Mutating a minibinder against a Peptostreptococcus DUF2922 domain-containing protein

Target sequence: MEVRKTIAMRFKKDDGKTFNLSVRNPGPGVNEEAIKKVMDMVIEKNVFRIKGHGLIKALDAKIVETNTETYDLVL

Starting minibinder: DDKFVDSLVDIIMKKFGLTDKFVKRTLRKLLKTVVAKLPEILEVLMPGDPKAISKEVEKIIVEHSDTMYDQLEDEVEKAKNQ

Structure prediction before any mutation:
Amino acid sequence: MEVRKTIAMRFKKDDGKTFNLSVRNPGPGVNEEAIKKVMDMVIEKNVFRIKGHGLIKALDAKIVETNTETYDLVL
Amino acid sequence: DDKFVDSLVDIIMKKFGLTDKFVKRTLRKLLKTVVAKLPEILEVLMPGDPKAISKEVEKIIVEHSDTMYDQLEDEVEKAKNQ
Repeated sequence: MEVRKTIAMRFKKDDGKTFNLSVRNPGPGVNEEAIKKVMDMVIEKNVFRIKGHGLIKALDAKIVETNTETYDLVL
Repeated sequence: DDKFVDSLVDIIMKKFGLTDKFVKRTLRKLLKTVVAKLPEILEVLMPGDPKAISKEVEKIIVEHSDTMYDQLEDEVEKAKNQ
């Protein structure tokens, strides 16, 4: 069985639109505090600025977990 | 590093059908800035795993290539007004 985690973060831009940022396979110690820190850093560093429109606040975040079970079938 | 940035430049230039050397140089500068900033952010989520961080930086840039293209347009406009 394979388990994959993705952190999905949503931000609001100053034009009112939503910006989505996803990070796959975070470390095992990731928690709410780490996610909030990352979202603050993304806003502060203004990495995804578009035509003068930057991210102005964090909206929400979620951890999406996907389990994959593979069967080696003889067909 | 410079090979990583250059590979991202090529991917984006090809995706948007761009061939202009000035545009390529401007994109390279933009991506160098992003590549410098994202790893320290990702270190919070992937501590001590530089290979995972590099993979994730590439994925994020490729997934947000439209955003990078919009940033490129803005930076080219600024450079032409200087």

The site on the DUF2922 protein combined a helix face (A34, V38, M41, V42), strand residues (I7, F19, L21, V23) and loops (V30, V47, F48, I50). It was largely hydrophobic, with positive charges including R24, K45 and K51. The 82-residue binder met it with helices 2 and 3. All structures and outcomes were computed, and none was measured in an experiment. Each step was made on the current lead, initially the starting design, and compared with it.

Step 1 was E56→V in helix 3, where the glutamate had touched target V23 and held R24 by a salt bridge and a hydrogen bond to its backbone. The variant came out behind in the prediction and was dropped. Valine kept only the V23 contact, and binder K59 lost its hydrogen bond to target S22. A short nonpolar side chain probably could not serve this polar stretch of strand.

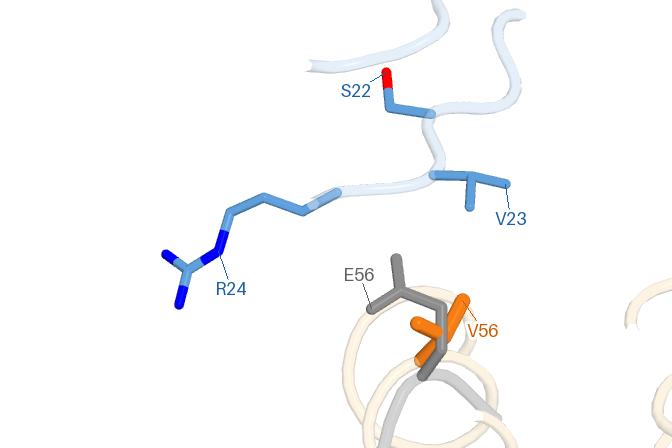
E56→V beside target S22, V23 and R24, with the old side chain gray, the new one orange and target residues blue. Throughout, dashed lines are the polar contacts of just the one model drawn; the text counts only contacts that most of the models share.

Step 2 was E40→L + L45→I + M46→W. In helix 2, E40 had paired with target K45, while L45 had sat among target I7, V23, V30, A34 and V38, its backbone hydrogen-bonded to G27. Loop residue M46 had grazed target V23 through G27. The calculation strongly disfavored the combination, which was discarded. No reliable pose emerged, so neither new contacts nor a culprit could be identified.

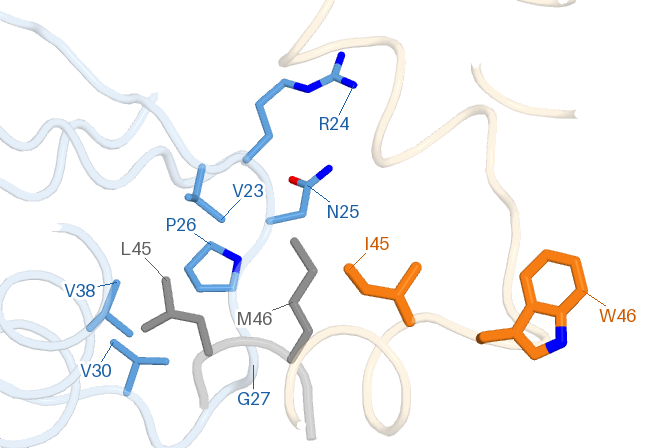
L45→I + M46→W overlaid on the earlier pose, near target V23 through G27, V30 and V38.

Step 3, K37→D, replaced a helix 2 lysine that had lain against target K45 and V47 and hydrogen-bonded to the K45 backbone. The prediction was about level, and the lysine stayed. Aspartate touched only target K45, without the hydrogen bond, while binder Q71 gained one to the target K51 backbone. Small losses and gains may have canceled.

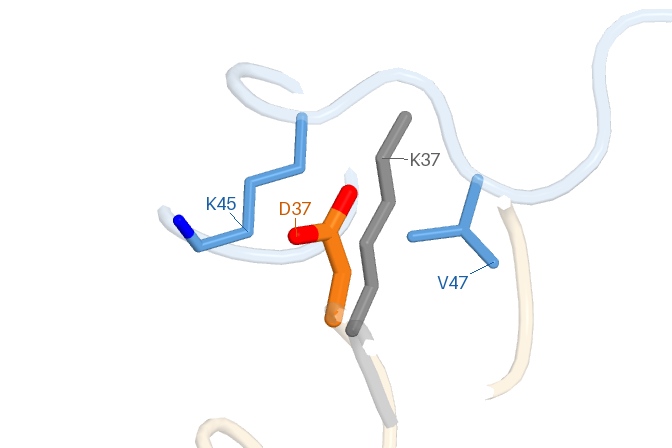
K37→D with target K45 and V47.

Step 4 was L45→S + I60→L + E73→R. Binder L45 had filled the hydrophobic pocket around target I7 and V38. In helix 3, I60 had rested on target L21 and F48, and E73 had no lasting partner. This variant was expected to be a much weaker binder and was dropped. It could not be placed with confidence. A small polar serine plausibly left the pocket unfilled, although that mutation was not tested alone.

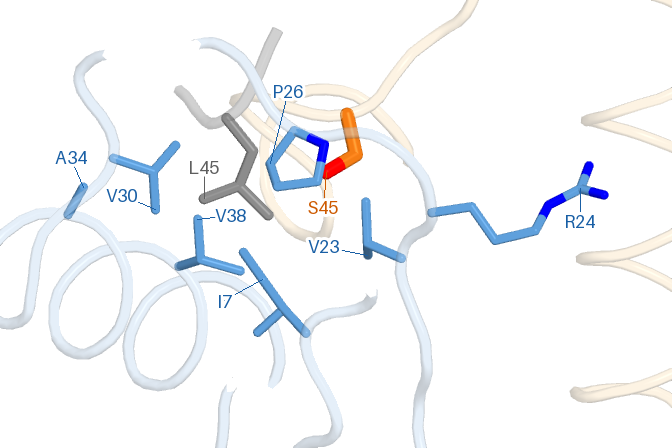
L45→S overlaid on the earlier pose, among target I7, V23, V30, A34 and V38.

In step 5, D70→Y changed a helix 3 aspartate that had leaned on target I50. The calculation had no real preference, so the current lead stood. Tyrosine only brushed target I50 and K51, suggesting that the ring found little surface to cover.

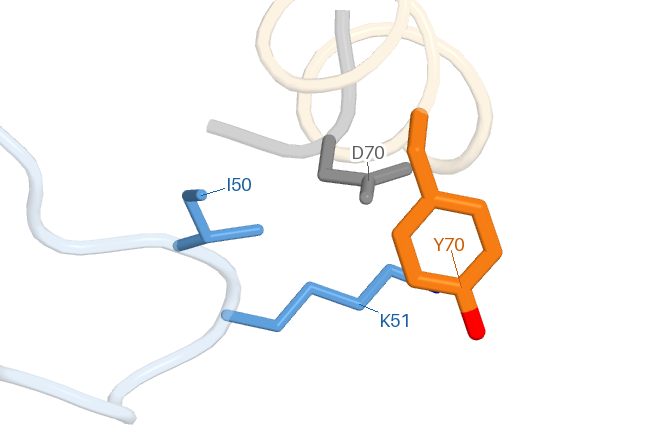
D70→Y with target I50 and K51.

Step 6 was L45→F + Q71→K + D74→E. Besides the pocket leucine, it changed helix 3 residues Q71, which had touched target F48 through I50 and bonded to the R49 backbone, and D74, which had met target K51. The prediction was roughly a tie, and nothing was kept. Phenylalanine additionally reached target M9 and I35, but K71 retained only target I50 and E74 hardly met K51. A fuller pocket may have offset those losses.

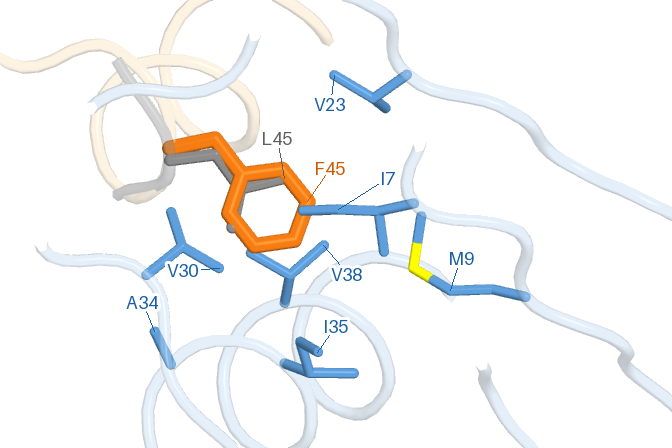
L45→F among target I7, M9, V23, V30, A34, I35 and V38.

Step 7, Q71→Y, changed only the glutamine bonded to the target R49 backbone. Neither favored nor disfavored by the calculation, it was left aside. Tyrosine lay against target I50 alone, so the hydrogen bond appeared dispensable.

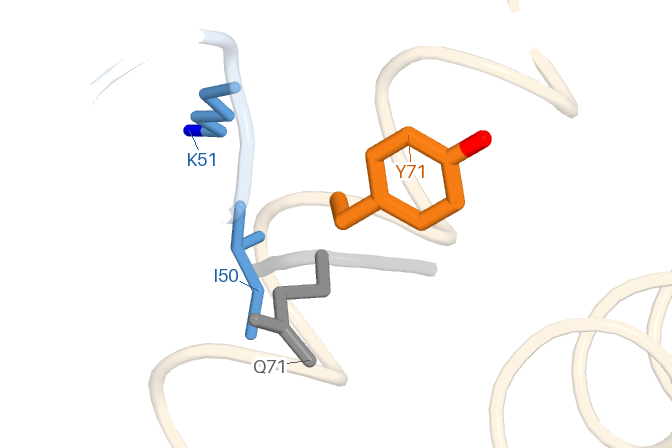
Q71→Y near target I50 and K51, with the old binder overlaid on the new pose.

Step 8, K37→E, returned to the lysine beside target K45 and V47. Predicted binding was essentially unchanged, as was the current lead. Glutamate kept the V47 contact but made no salt bridge with target K45. As with aspartate, reversing the charge seemed to matter little here.

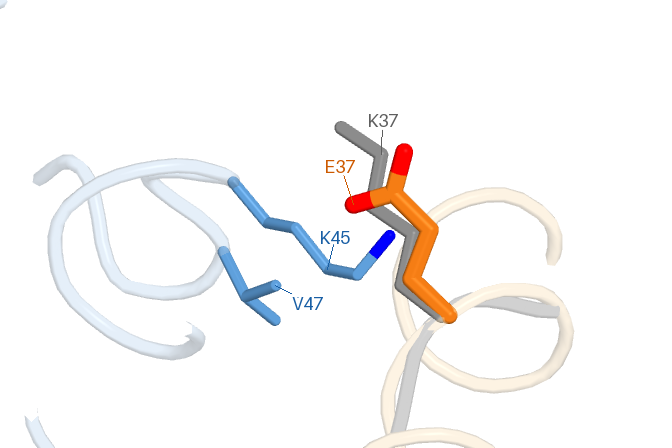
K37→E with target K45 and V47.

Step 9 was I60→L alone, at the position resting on target L21 and F48. It came out about even in the prediction and was not adopted. Leucine kept target L21 while binder H64 took up F48, perhaps compensating, although hydrogen bonds to target N20 and S22 disappeared. This mutation by itself did not account for step 4.

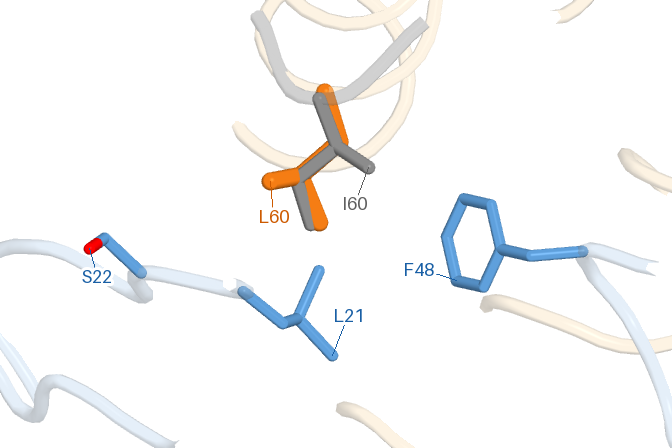
I60→L with target L21, S22 and F48.

Step 10 was I41→Y + L42→T + V44→N, all in helix 2. I41 had contacted target V38, M41, V42 and K45, L42 had met target V23, and V44 had covered target A34, K37, V38 and M41. The variant fell far behind in the prediction and was discarded. No dependable pose was found. Added bulk and polarity probably disrupted a closely fitted hydrophobic face, though the individual effects could not be separated.

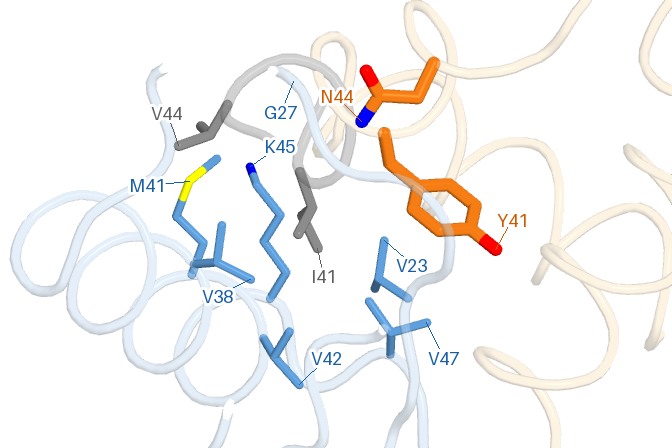
I41→Y + V44→N overlaid on the earlier pose, near target V23, V38, M41, V42 and K45.

Step 11, E40→Q + L45→M + E56→D, altered the pocket leucine and the glutamates paired with target K45 and R24. The calculation disfavored it, and it was dropped. Methionine kept most pocket contacts, but both salt bridges vanished, along with the bond to the target R24 backbone. Aspartate was likely too short, consistent with step 1, although the other mutations may have contributed.

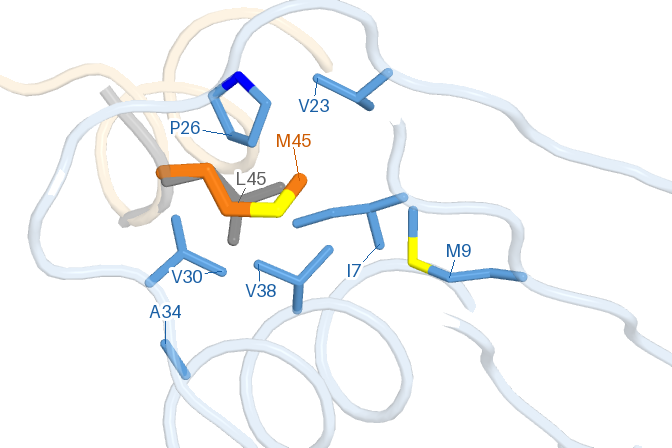
L45→M among target I7, M9, V23, V30, A34 and V38.

Step 12 was M46→F + E58→K + K59→N. M46 had skimmed the target loop around P26. In helix 3, E58 had no stable contact, while K59 had bonded to the target S22 backbone, close to the like charge of R24. The result was computed to be about equal, and none was retained. Phenylalanine settled against target V23, N25 and P26, whereas K58 and N59 made no lasting contact. The new packing may have balanced losses elsewhere.

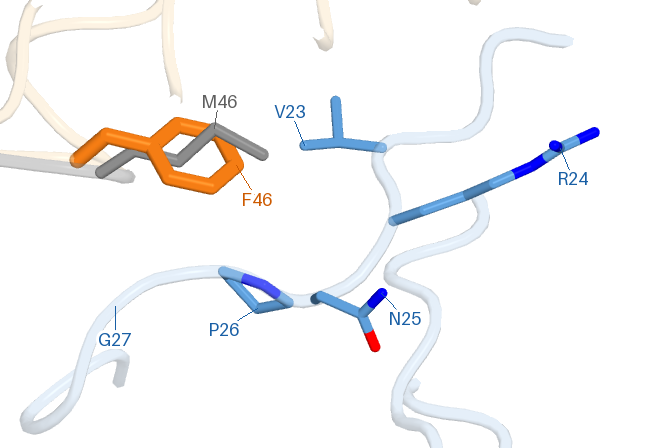
M46→F beside target V23 through G27.

Step 13 was K59→N + T67→I + D70→S, all in helix 3. K59 had met target S22 and R24, and T67 and D70 had both touched target I50. The variant came out ahead in the prediction and became the current lead. I67 spanned target F19 and I50, while N59 and S70 made only glancing contact. Binder M46 also gained target P26, and H64 gained target F48. Better hydrophobic coverage and less repulsion from R24 were plausible reasons, but no mutation was isolated.

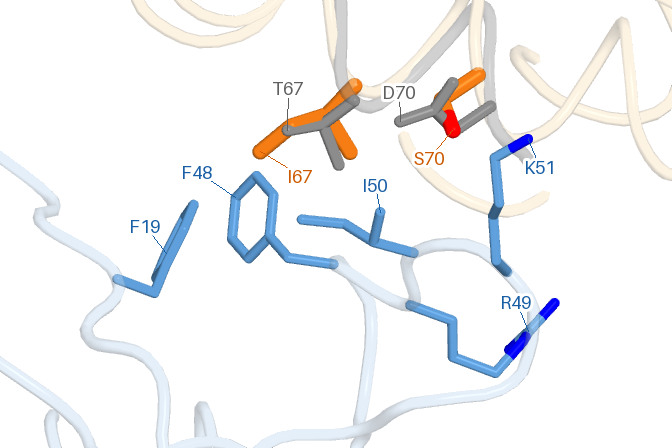
T67→I + D70→S with target F19, F48, R49, I50 and K51.

Step 14, P39→S, replaced a helix 2 proline with no persistent target contact. The calculation favored it, and it was carried forward in the current lead. Serine also stayed clear of the target, so contacts did not explain the gain. Proline lacks a backbone amide hydrogen, and replacing it may have let the helix form more regularly.

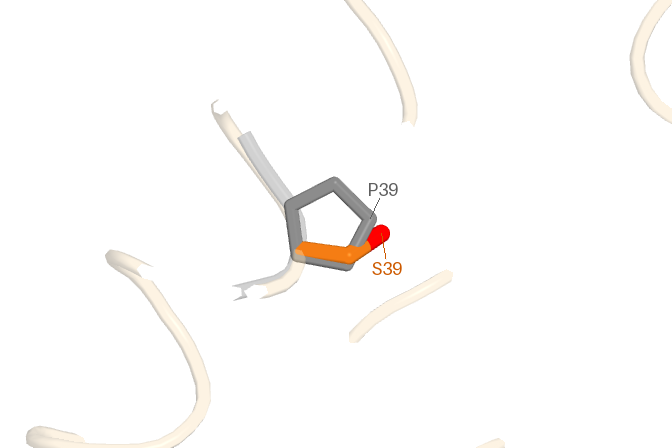
P39→S, with no target residue near enough to be drawn.

Step 15 was E56→Q + N59→E + S70→D. In the current lead, E56 had touched target V23 and R24 and bonded to the R24 backbone, now without a salt bridge. N59 had grazed target R24, and S70 target I50 and K51. Expected to be a weaker binder, the variant was dropped. Q56 preserved the contacts, E59 paired with target R24 and D70 met target K51. These did not explain the decline, which may have reflected packing lost elsewhere, on target V30, P26 and R49.

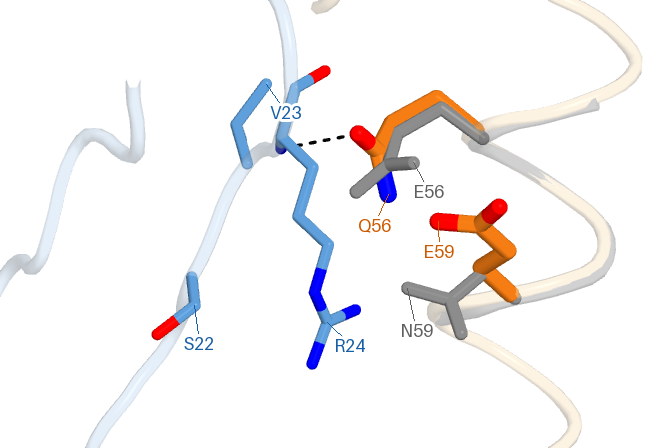
E56→Q + N59→E with target S22, V23 and R24.

Step 16, E40→Q + L45→V + D74→E, changed the pocket leucine and the residues salt-bridged to target K45 and K51. The prediction barely moved, and the current lead was retained. Q40 hydrogen-bonded to target K45 and E74 to the K51 backbone, while valine traded target V23 for A34 and kept the G27 bond. These replacements apparently sufficed, making side-chain branching at binder position 45 an unlikely sole explanation for step 2.

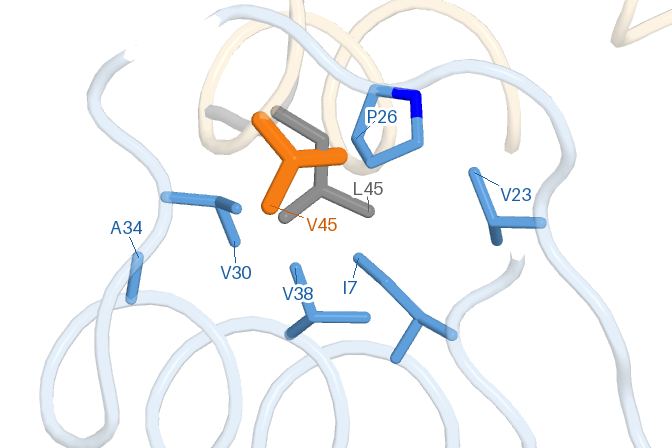
L45→V among target I7, V23, P26, V30, A34 and V38.

The best design came from step 14, carried P39→S + K59→N + T67→I + D70→S, and finished far ahead of the start in the prediction, with a confidently modelled interface.

Final sequence: DDKFVDSLVDIIMKKFGLTDKFVKRTLRKLLKTVVAKLSEILEVLMPGDPKAISKEVENIIVEHSDIMYSQLEDEVEKAKNQ

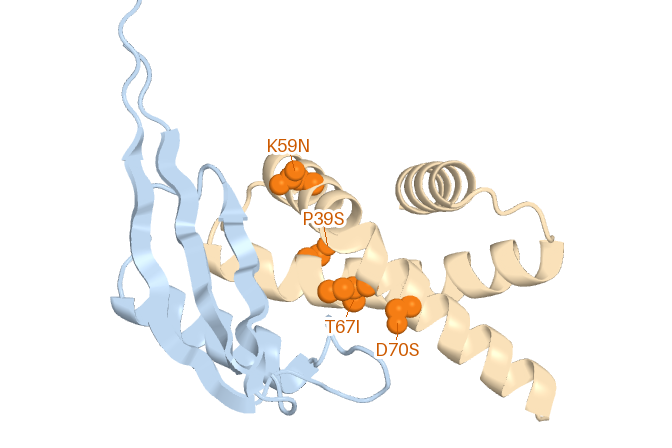
The final complex, with the target pale blue, the binder pale orange and side chains that differ from the start as orange spheres.

For this target, the predictions favored a hydrophobic binder face with polar edges. Binder I41 and V44 covered the target helix, L42 met target V23, and L45 filled the pocket while bonding to target G27. Position 45 appeared to need a nonpolar side chain, with phenylalanine and valine tolerated in combinations. Binder I60, H64 and I67 covered target F19, L21, F48 and I50. At the edges, glutamate at 56 reached the target R24 backbone, and a polar residue at 40 engaged target K45.

The predictions also favored serine over proline at binder position 39, and N59, I67 and S70 as a set, while single mutations at 37, 60, 70 and 71 made little difference. The changes to avoid were shortening E56 and, judging from combined mutations only, putting polar side chains at 41, 42, 44 and 45 or combining L40, I45 and W46.